Side-chain substitutions in a nanobody directed at an Fe2OG dioxygenase

The target was an Fe2OG dioxygenase domain-containing protein from Bdelloidea, or possibly one domain of it: MEELNFEHTAITMYGKPVSLPRLQSWFAEEGLVVKELFQKQKQHVWTAPMLKLKAQLENQLDVKFDYCLVNLYRDGNDHINFHADNEAKDIIASMTLGATRRFVIRHLSCFGKVLTRKRKPLTTPDKKEYEFSLTNGSLIVMLGDMQQYWKHSVPKEKMVKDPRINLTFRTMQDK

The starting nanobody, numbered sequentially along its chain like the target, was: DVQLQASGGGSVQAGGSLRLSCVASQNIEDLIAIGWYRQVPGSQRERVALINEISTNLAGSVEGRFTISRDNAKNSIYLQMNNLKPEDSAVYYCRALDFKIYWGQGTQVTVSS

This is the structural model for those sequences.
Amino acid sequence: MEELNFEHTAITMYGKPVSLPRLQSWFAEEGLVVKELFQKQKQHVWTAPMLKLKAQLENQLDVKFDYCLVNLYRDGNDHINFHADNEAKDIIASMTLGATRRFVIRHLSCFGKVLTRKRKPLTTPDKKEYEFSLTNGSLIVMLGDMQQYWKHSVPKEKMVKDPRINLTFRTMQDK
Amino acid sequence: DVQLQASGGGSVQAGGSLRLSCVASQNIEDLIAIGWYRQVPGSQRERVALINEISTNLAGSVEGRFTISRDNAKNSIYLQMNNLKPEDSAVYYCRALDFKIYWGQGTQVTVSS
Repeated sequence: MEELNFEHTAITMYGKPVSLPRLQSWFAEEGLVVKELFQKQKQHVWTAPMLKLKAQLENQLDVKFDYCLVNLYRDGNDHINFHADNEAKDIIASMTLGATRRFVIRHLSCFGKVLTRKRKPLTTPDKKEYEFSLTNGSLIVMLGDMQQYWKHSVPKEKMVKDPRINLTFRTMQDK
Repeated sequence: DVQLQASGGGSVQAGGSLRLSCVASQNIEDLIAIGWYRQVPGSQRERVALINEISTNLAGSVEGRFTISRDNAKNSIYLQMNNLKPEDSAVYYCRALDFKIYWGQGTQVTVSS
């Protein structure tokens, strides 16, 4: 990726700004408003390589992606804690470039939850955790109901010295 | 190449149920996704359901009525179709995604009013 224009995103915790432990950029059609993204970040227009990848994924998954959120993990100290992409309703395609990083998926019951995000009774599966080693060029697809039952994370990995870029293609829920 | 064998289509009155099955020639946990598409003559095919190891996707028009499931030991997926409506009448195709798209032969579902 030649030019991704990463920015350091900050949030507020207990009245103090806290920088997120990764860098972000996002790409979309000019003029698209995406309410679930950070409103203060500059939107970037699709690059030619991104459009080619986007089109290939759309054909393979029979979906129309609206934007791509790009995360740069500069080394193994950059990470993302367990979360769900609550803004996503349809298929998410996530491609990894660069260093291999662990990707951990845990069922909501691992966090003491007894209801789904839609407040329905939570059924606990036999297997409550999955872990993947996401290597360069790997693709993982998160289908829409994953965010309802599971959280995912990219943990810290002190021994990883090289950067990883994650390209996450998403659809807007309410266009 | 992935070979897909679909079965379970048929005719049913509105409100009825059918269960579609698809058997894959390789381990389904190795696929990026596998699922069901349907096509009414003269229309584009549409996604009905997808499944992988940790997640599912259902089209909004079938949510609450259809359930997709998998059996890794049998390399099979299933589409349980309940409360069928005439607009569900279509040819249903099993589809797998690895590095390429693979299609099974269609199975006809016909729902009479």

All structures, gains, losses and neutral effects described here were computed, not measured.

In the first trial, A33V in CDR1 was predicted to strengthen binding. Ala33 had made no consistent contact, whereas valine rested against Val141 in a strand of the target. The neighboring binder residue Ile32 also reached target Leu139, although two contacts elsewhere were lost. The two added methyl groups probably filled space over a nonpolar surface that alanine was too short to cover. This variant became the parent sequence.

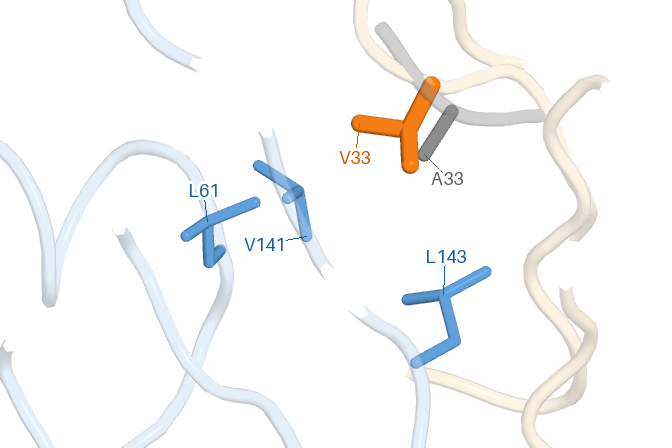
A33V is shown with the old side chain in gray, the new one in orange, and target Leu61, Val141 and Leu143 in blue. In every panel, a dashed line is a polar contact in that particular model; the discussion ignores those that don't recur across predictions.

The CDR3 substitution L97F was predicted to be neutral. Leucine had touched target Gln60, and the larger ring extended to target Leu61 and Leu139 as well. Meanwhile, binder Ile54 exchanged its contact with target Met146 for one with Trp150. The broader contact brought no clear advantage, and Leu97 was retained.

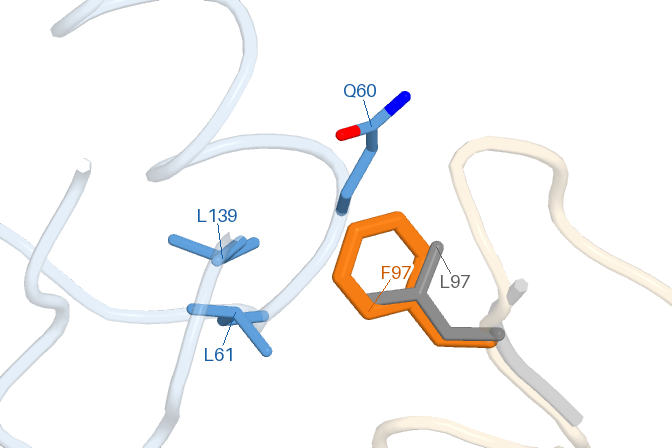
L97F is shown with target Gln60, Leu61 and Leu139.

With S55T in CDR2, the modelled interaction got weaker. Ser55 had hydrogen-bonded to the backbone of target Leu143 and lain against both that residue and Met146. Threonine preserved these interactions and also touched target Asp145, but binder Ile54 lost target Ile105 and Met146 while gaining Trp150. The extra methyl group may have displaced its neighbor in a closely fitted part of the loop. Serine was kept.

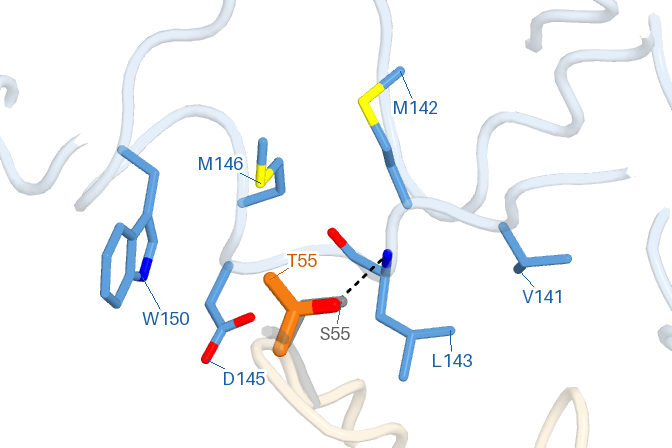
S55T is shown with target residues including Leu143, Asp145 and Met146.

The next trial, L50W+I51L in CDR2, gave a predicted loss. Tryptophan spread from the original contact with target Leu143 to Leu61 and Ile91, while binder position 51 only grazed Leu143 with either side chain. However, Arg47 of the binder framework lost its salt bridge to target Asp90 and its hydrogen bond to the backbone of Asp62. The bulky indole may have disturbed this polar anchor, although a contribution from I51L could not be excluded. Neither substitution was adopted.

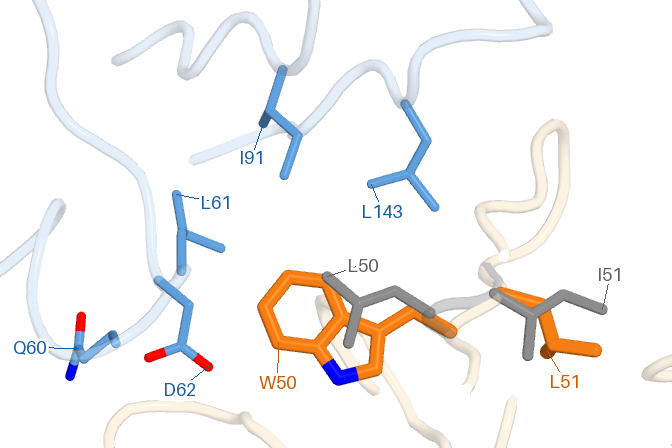
L50W+I51L is shown with target Gln60, Leu61, Asp62, Ile91 and Leu143.

For I51R+N52S+I54T, also in CDR2, the predicted effect was strongly negative, and the binder could no longer be placed reliably on the target. In the parent sequence, Asn52 had hydrogen-bonded to the backbone of target Val141, and Ile54 had sat among target Ile105, Tyr130, Phe132 and Met146. Shortening the former and making the latter polar could have undermined both interactions, while Arg51 added a charge beside them. The individual effects could not be separated, and the parent sequence stood.

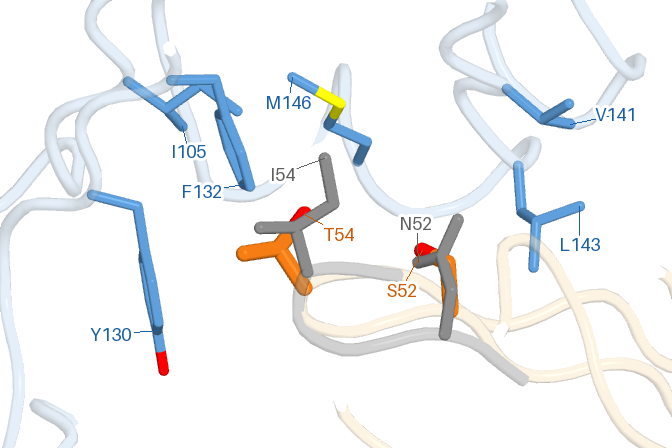
I54T and N52S are shown with target Ile105, Tyr130, Phe132, Val141, Leu143 and Met146.

The CDR2 pair I54V+N57T was predicted to be beneficial. Valine gave up target Ile105 and Phe132 but kept Tyr130 and Met146, and it met Trp150 through both nonpolar contact and a backbone hydrogen bond. Thr57, like the asparagine it replaced, hydrogen-bonded to target Asp90 and touched Leu143. It added a contact with target Ile91 and a hydrogen bond to the backbone of Gly144. The compact side chains may have let CDR2 settle closer, but neither could be credited alone. Both entered the parent sequence.

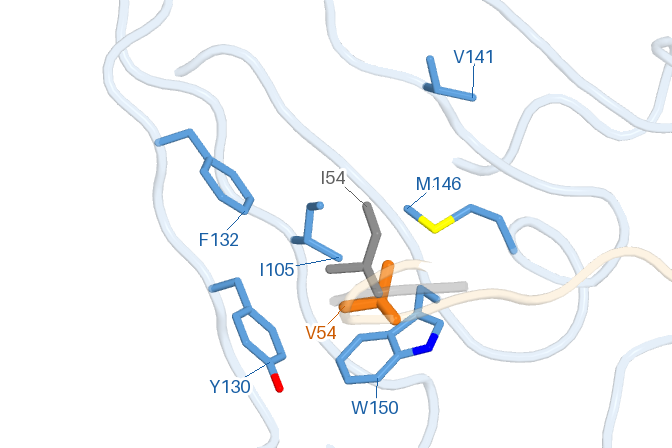
I54V is shown with target residues including Tyr130, Met146 and Trp150.

L50V+I101Y, spanning CDR2 and CDR3, was predicted to weaken binding. Val50 still touched target Leu143, and Tyr101 lay against target Gln60 as isoleucine had. The losses appeared elsewhere: binder Val33 left target Leu143, and binder Thr57 lost both its hydrogen bond to Asp90 and its contact with Ile91. A smaller residue at position 50 may have supported these neighbors less well, though the tyrosine could also have contributed. The pair was discarded.

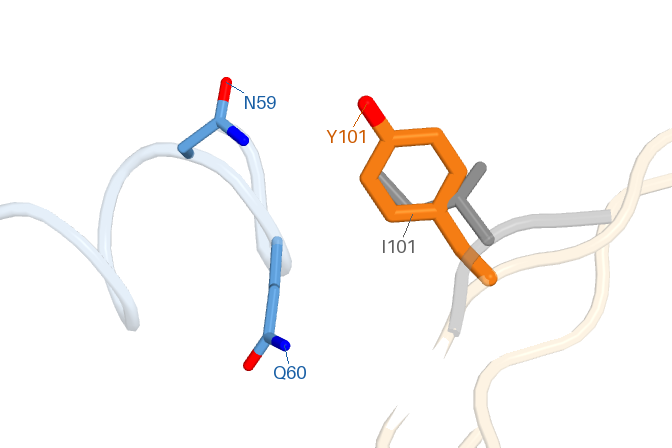
I101Y is shown with target Asn59 and Gln60.

Combining V33I in CDR1 with E53R in CDR2 produced a predicted loss. Val33 had touched target Val141 and Leu143, but isoleucine, despite its extra carbon, retained only Val141. Arg53 kept the glutamate's contact with target Tyr130 and added Phe132, without finding a salt-bridge partner. Binder Thr57 also lost its hydrogen bond to target Gly144. A poorer fit at position 33, the charge reversal at position 53, or both could have been responsible, and neither was carried forward.

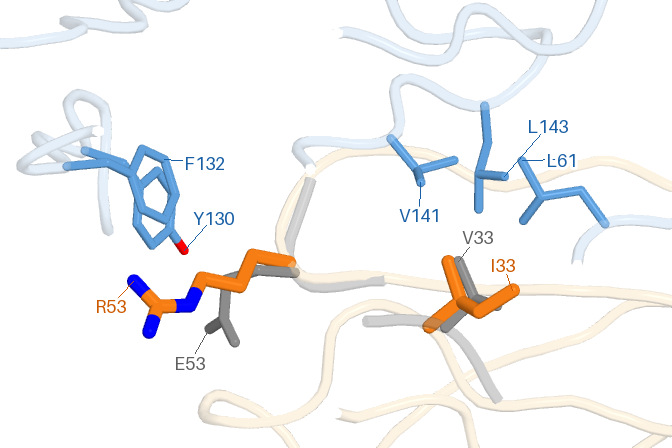
V33I+E53R is shown with target Leu61, Tyr130, Phe132, Val141 and Leu143.

The modelled interaction got much weaker with N52I+V54A in CDR2 plus I101L in CDR3, and no dependable arrangement of the complex emerged. Isoleucine lacked the amide of Asn52, which had bonded to the backbone of target Val141, and alanine offered less surface to target Tyr130, Met146 and Trp150. The change at position 101, beside target Gln60, was more conservative. This second large loss involving binder positions 52 and 54 suggested that at least one of them was important. The parent sequence was unchanged.

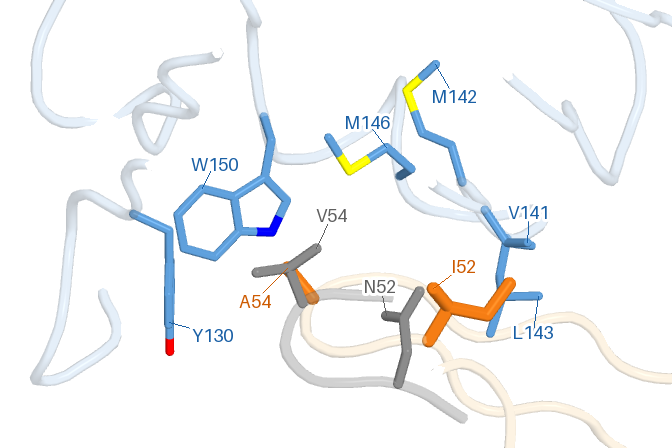
V54A and N52I, superimposed on the pose of the parent sequence, are shown with target residues including Tyr130, Val141, Met146 and Trp150.

S55V+F99S, in CDR2 and CDR3, was predicted to be strongly deleterious. Valine stayed against target Leu143 and Met146 but had no hydroxyl to bond with the Leu143 backbone. On either side of it, binder Val54 lost its contact with Met146 and its hydrogen bond to Trp150, and binder Thr56 lost a main-chain hydrogen bond with target Asp145. Phe99 had only brushed target Gln60, and Ser99 made no lasting contact. Given the earlier result with S55T, position 55 was the likelier cause. Both substitutions were rejected.

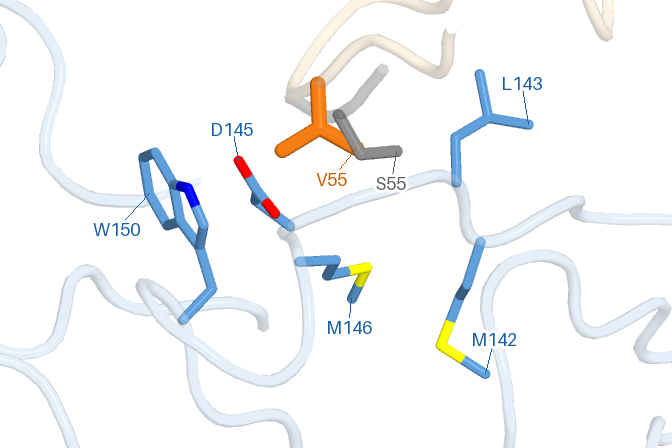
S55V is shown with target residues including Leu143, Asp145, Met146 and Trp150.

For L50F+T56I in CDR2 plus F99G in CDR3, the predicted effect was positive. Phe50 reached target Leu61 and Ile91 in addition to Leu143, as tryptophan had, but without the accompanying losses at binder Arg47. Ile56 gave up the threonine's side-chain hydrogen bond to target Asp145 while keeping the main-chain bonds to Gly144 and Asp145. Position 99 remained at the margin, near target Gln60. Binder Thr57 lost contact with Leu143, and binder Arg95 lost a salt bridge to target Asp62. Better filling of the nonpolar patch by Phe50 was a plausible but unisolated explanation. All three substitutions joined the parent sequence.

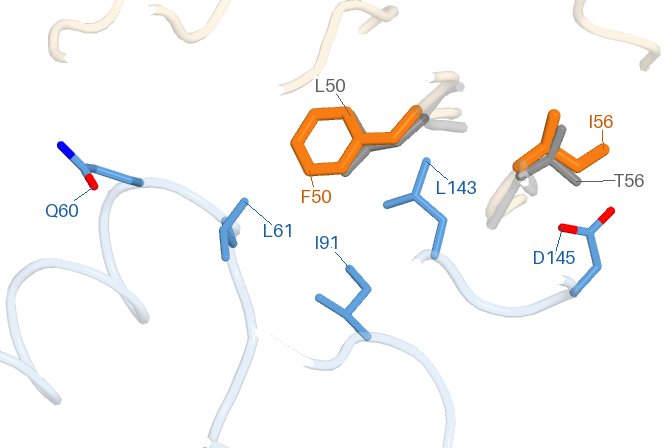
T56I and L50F are shown with target Gln60, Leu61, Ile91, Leu143 and Asp145.

A large predicted loss followed S55H+I56L in CDR2 plus I101T in CDR3, and the model could not position the binder with confidence. Histidine may have been too large for the space where Ser55 had bonded to target Leu143. The other substitutions altered the residue whose backbone had paired with target Gly144 and Asp145, and the one that had touched target Gln60. None was kept.

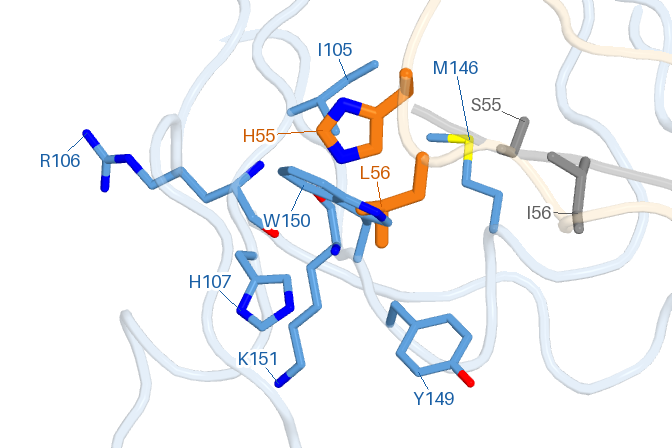
I56L and S55H, overlaid on the pose of the parent sequence, are shown with target residues including Ile105, Met146 and Trp150.

Tested alone, I56L was predicted to be neutral. Leucine made only glancing contact with target Leu143, Gly144 and Asp145, in place of the backbone hydrogen bonds of Ile56, and binder Val54 and Thr57 each lost a hydrogen bond too. The contacts did not explain why this cost so little. The result did suggest that the preceding loss had required S55H, I101T or both. Ile56 remained.

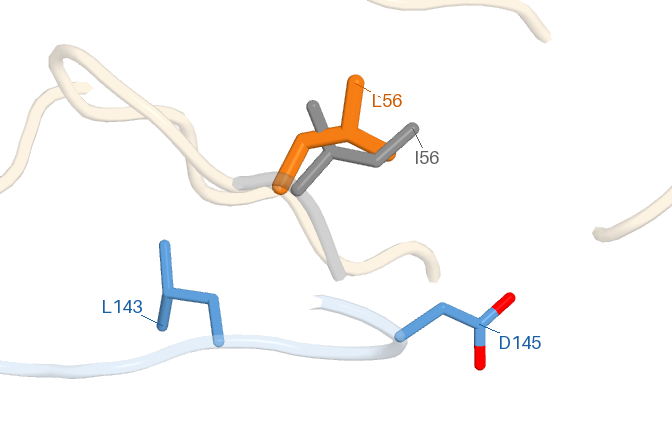
I56L is shown with target Leu143 and Asp145.

V33F in CDR1 was predicted to weaken binding greatly. The ring touched target Leu61 instead of Val141 and Leu143. Binder Ile32 lost target Leu139, and binder Arg47 lost its hydrogen bonds to the backbone of Leu61 and Asp62, although binder Gly99 gained one to Gln60. A space that suited valine was apparently too small for phenylalanine, which shifted the surrounding interface. Val33 was retained.

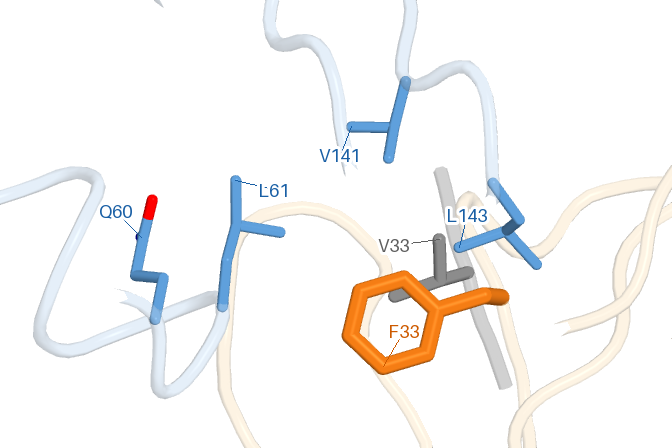
V33F is shown with target Gln60, Leu61, Val141 and Leu143.

The CDR2 substitution T57R was predicted to be deleterious. Arginine formed a salt bridge with target Asp90 and touched Ile91 and Leu143. However, the threonine's hydrogen bond to the backbone of target Gly144 disappeared, as did the main-chain pairing of binder Ile56 with Gly144 and Asp145. The charge was complementary, but accommodating the long side chain may have pushed CDR2 away from this target loop. Threonine was kept.

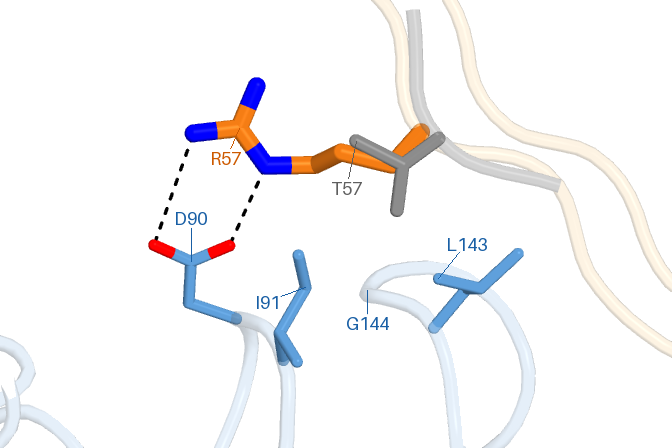
T57R is shown with target Asp90, Ile91, Leu143 and Gly144.

The best design carried A33V+L50F+I54V+T56I+N57T+F99G and was predicted, with a confidently modelled interface, to bind far more strongly than the starting nanobody. Its sequence was: DVQLQASGGGSVQAGGSLRLSCVASQNIEDLIVIGWYRQVPGSQRERVAFINEVSITLAGSVEGRFTISRDNAKNSIYLQMNNLKPEDSAVYYCRALDGKIYWGQGTQVTVSS

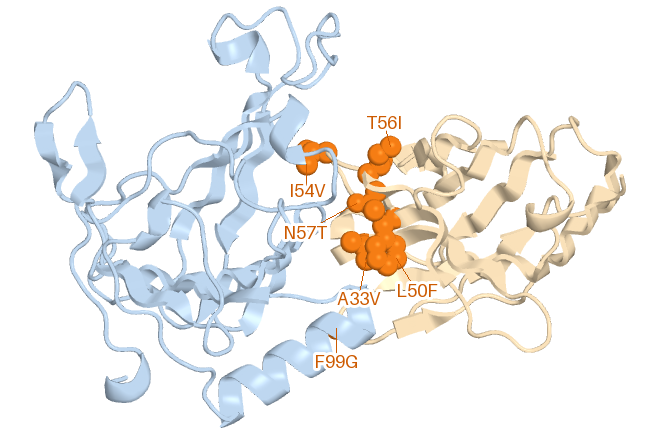
The final complex is shown with the target in pale blue, the binder in pale orange, and the side chains that differ from the start as orange spheres.

Overall, the predictions favored closely sized nonpolar side chains at three binder positions: valine at 33 against target Val141 and Leu143, phenylalanine at 50 against Leu61, Ile91 and Leu143, and valine at 54 against Tyr130, Met146 and Trp150. Only the benefit of Val33 was isolated. Around these, the favored design used short polar residues to engage the target backbone, with Asn52 at Val141, Ser55 at Leu143, and Thr57 at Gly144 as well as the side chain of Asp90. Framework Arg47 and CDR3 Arg95 bonded to the target backbone from Gln60 to Asp62, while binder positions 56, 97 and 99 tolerated some variation.

The predictions argued against an aromatic ring at binder position 33, a larger residue than serine at 55, and arginine at 57. Less certainly, they disfavored tryptophan or valine at 50, replacement of Asn52, and alanine or threonine at 54. Added contacts, even a salt bridge, brought no assured predicted gain when neighboring residues lost their fit.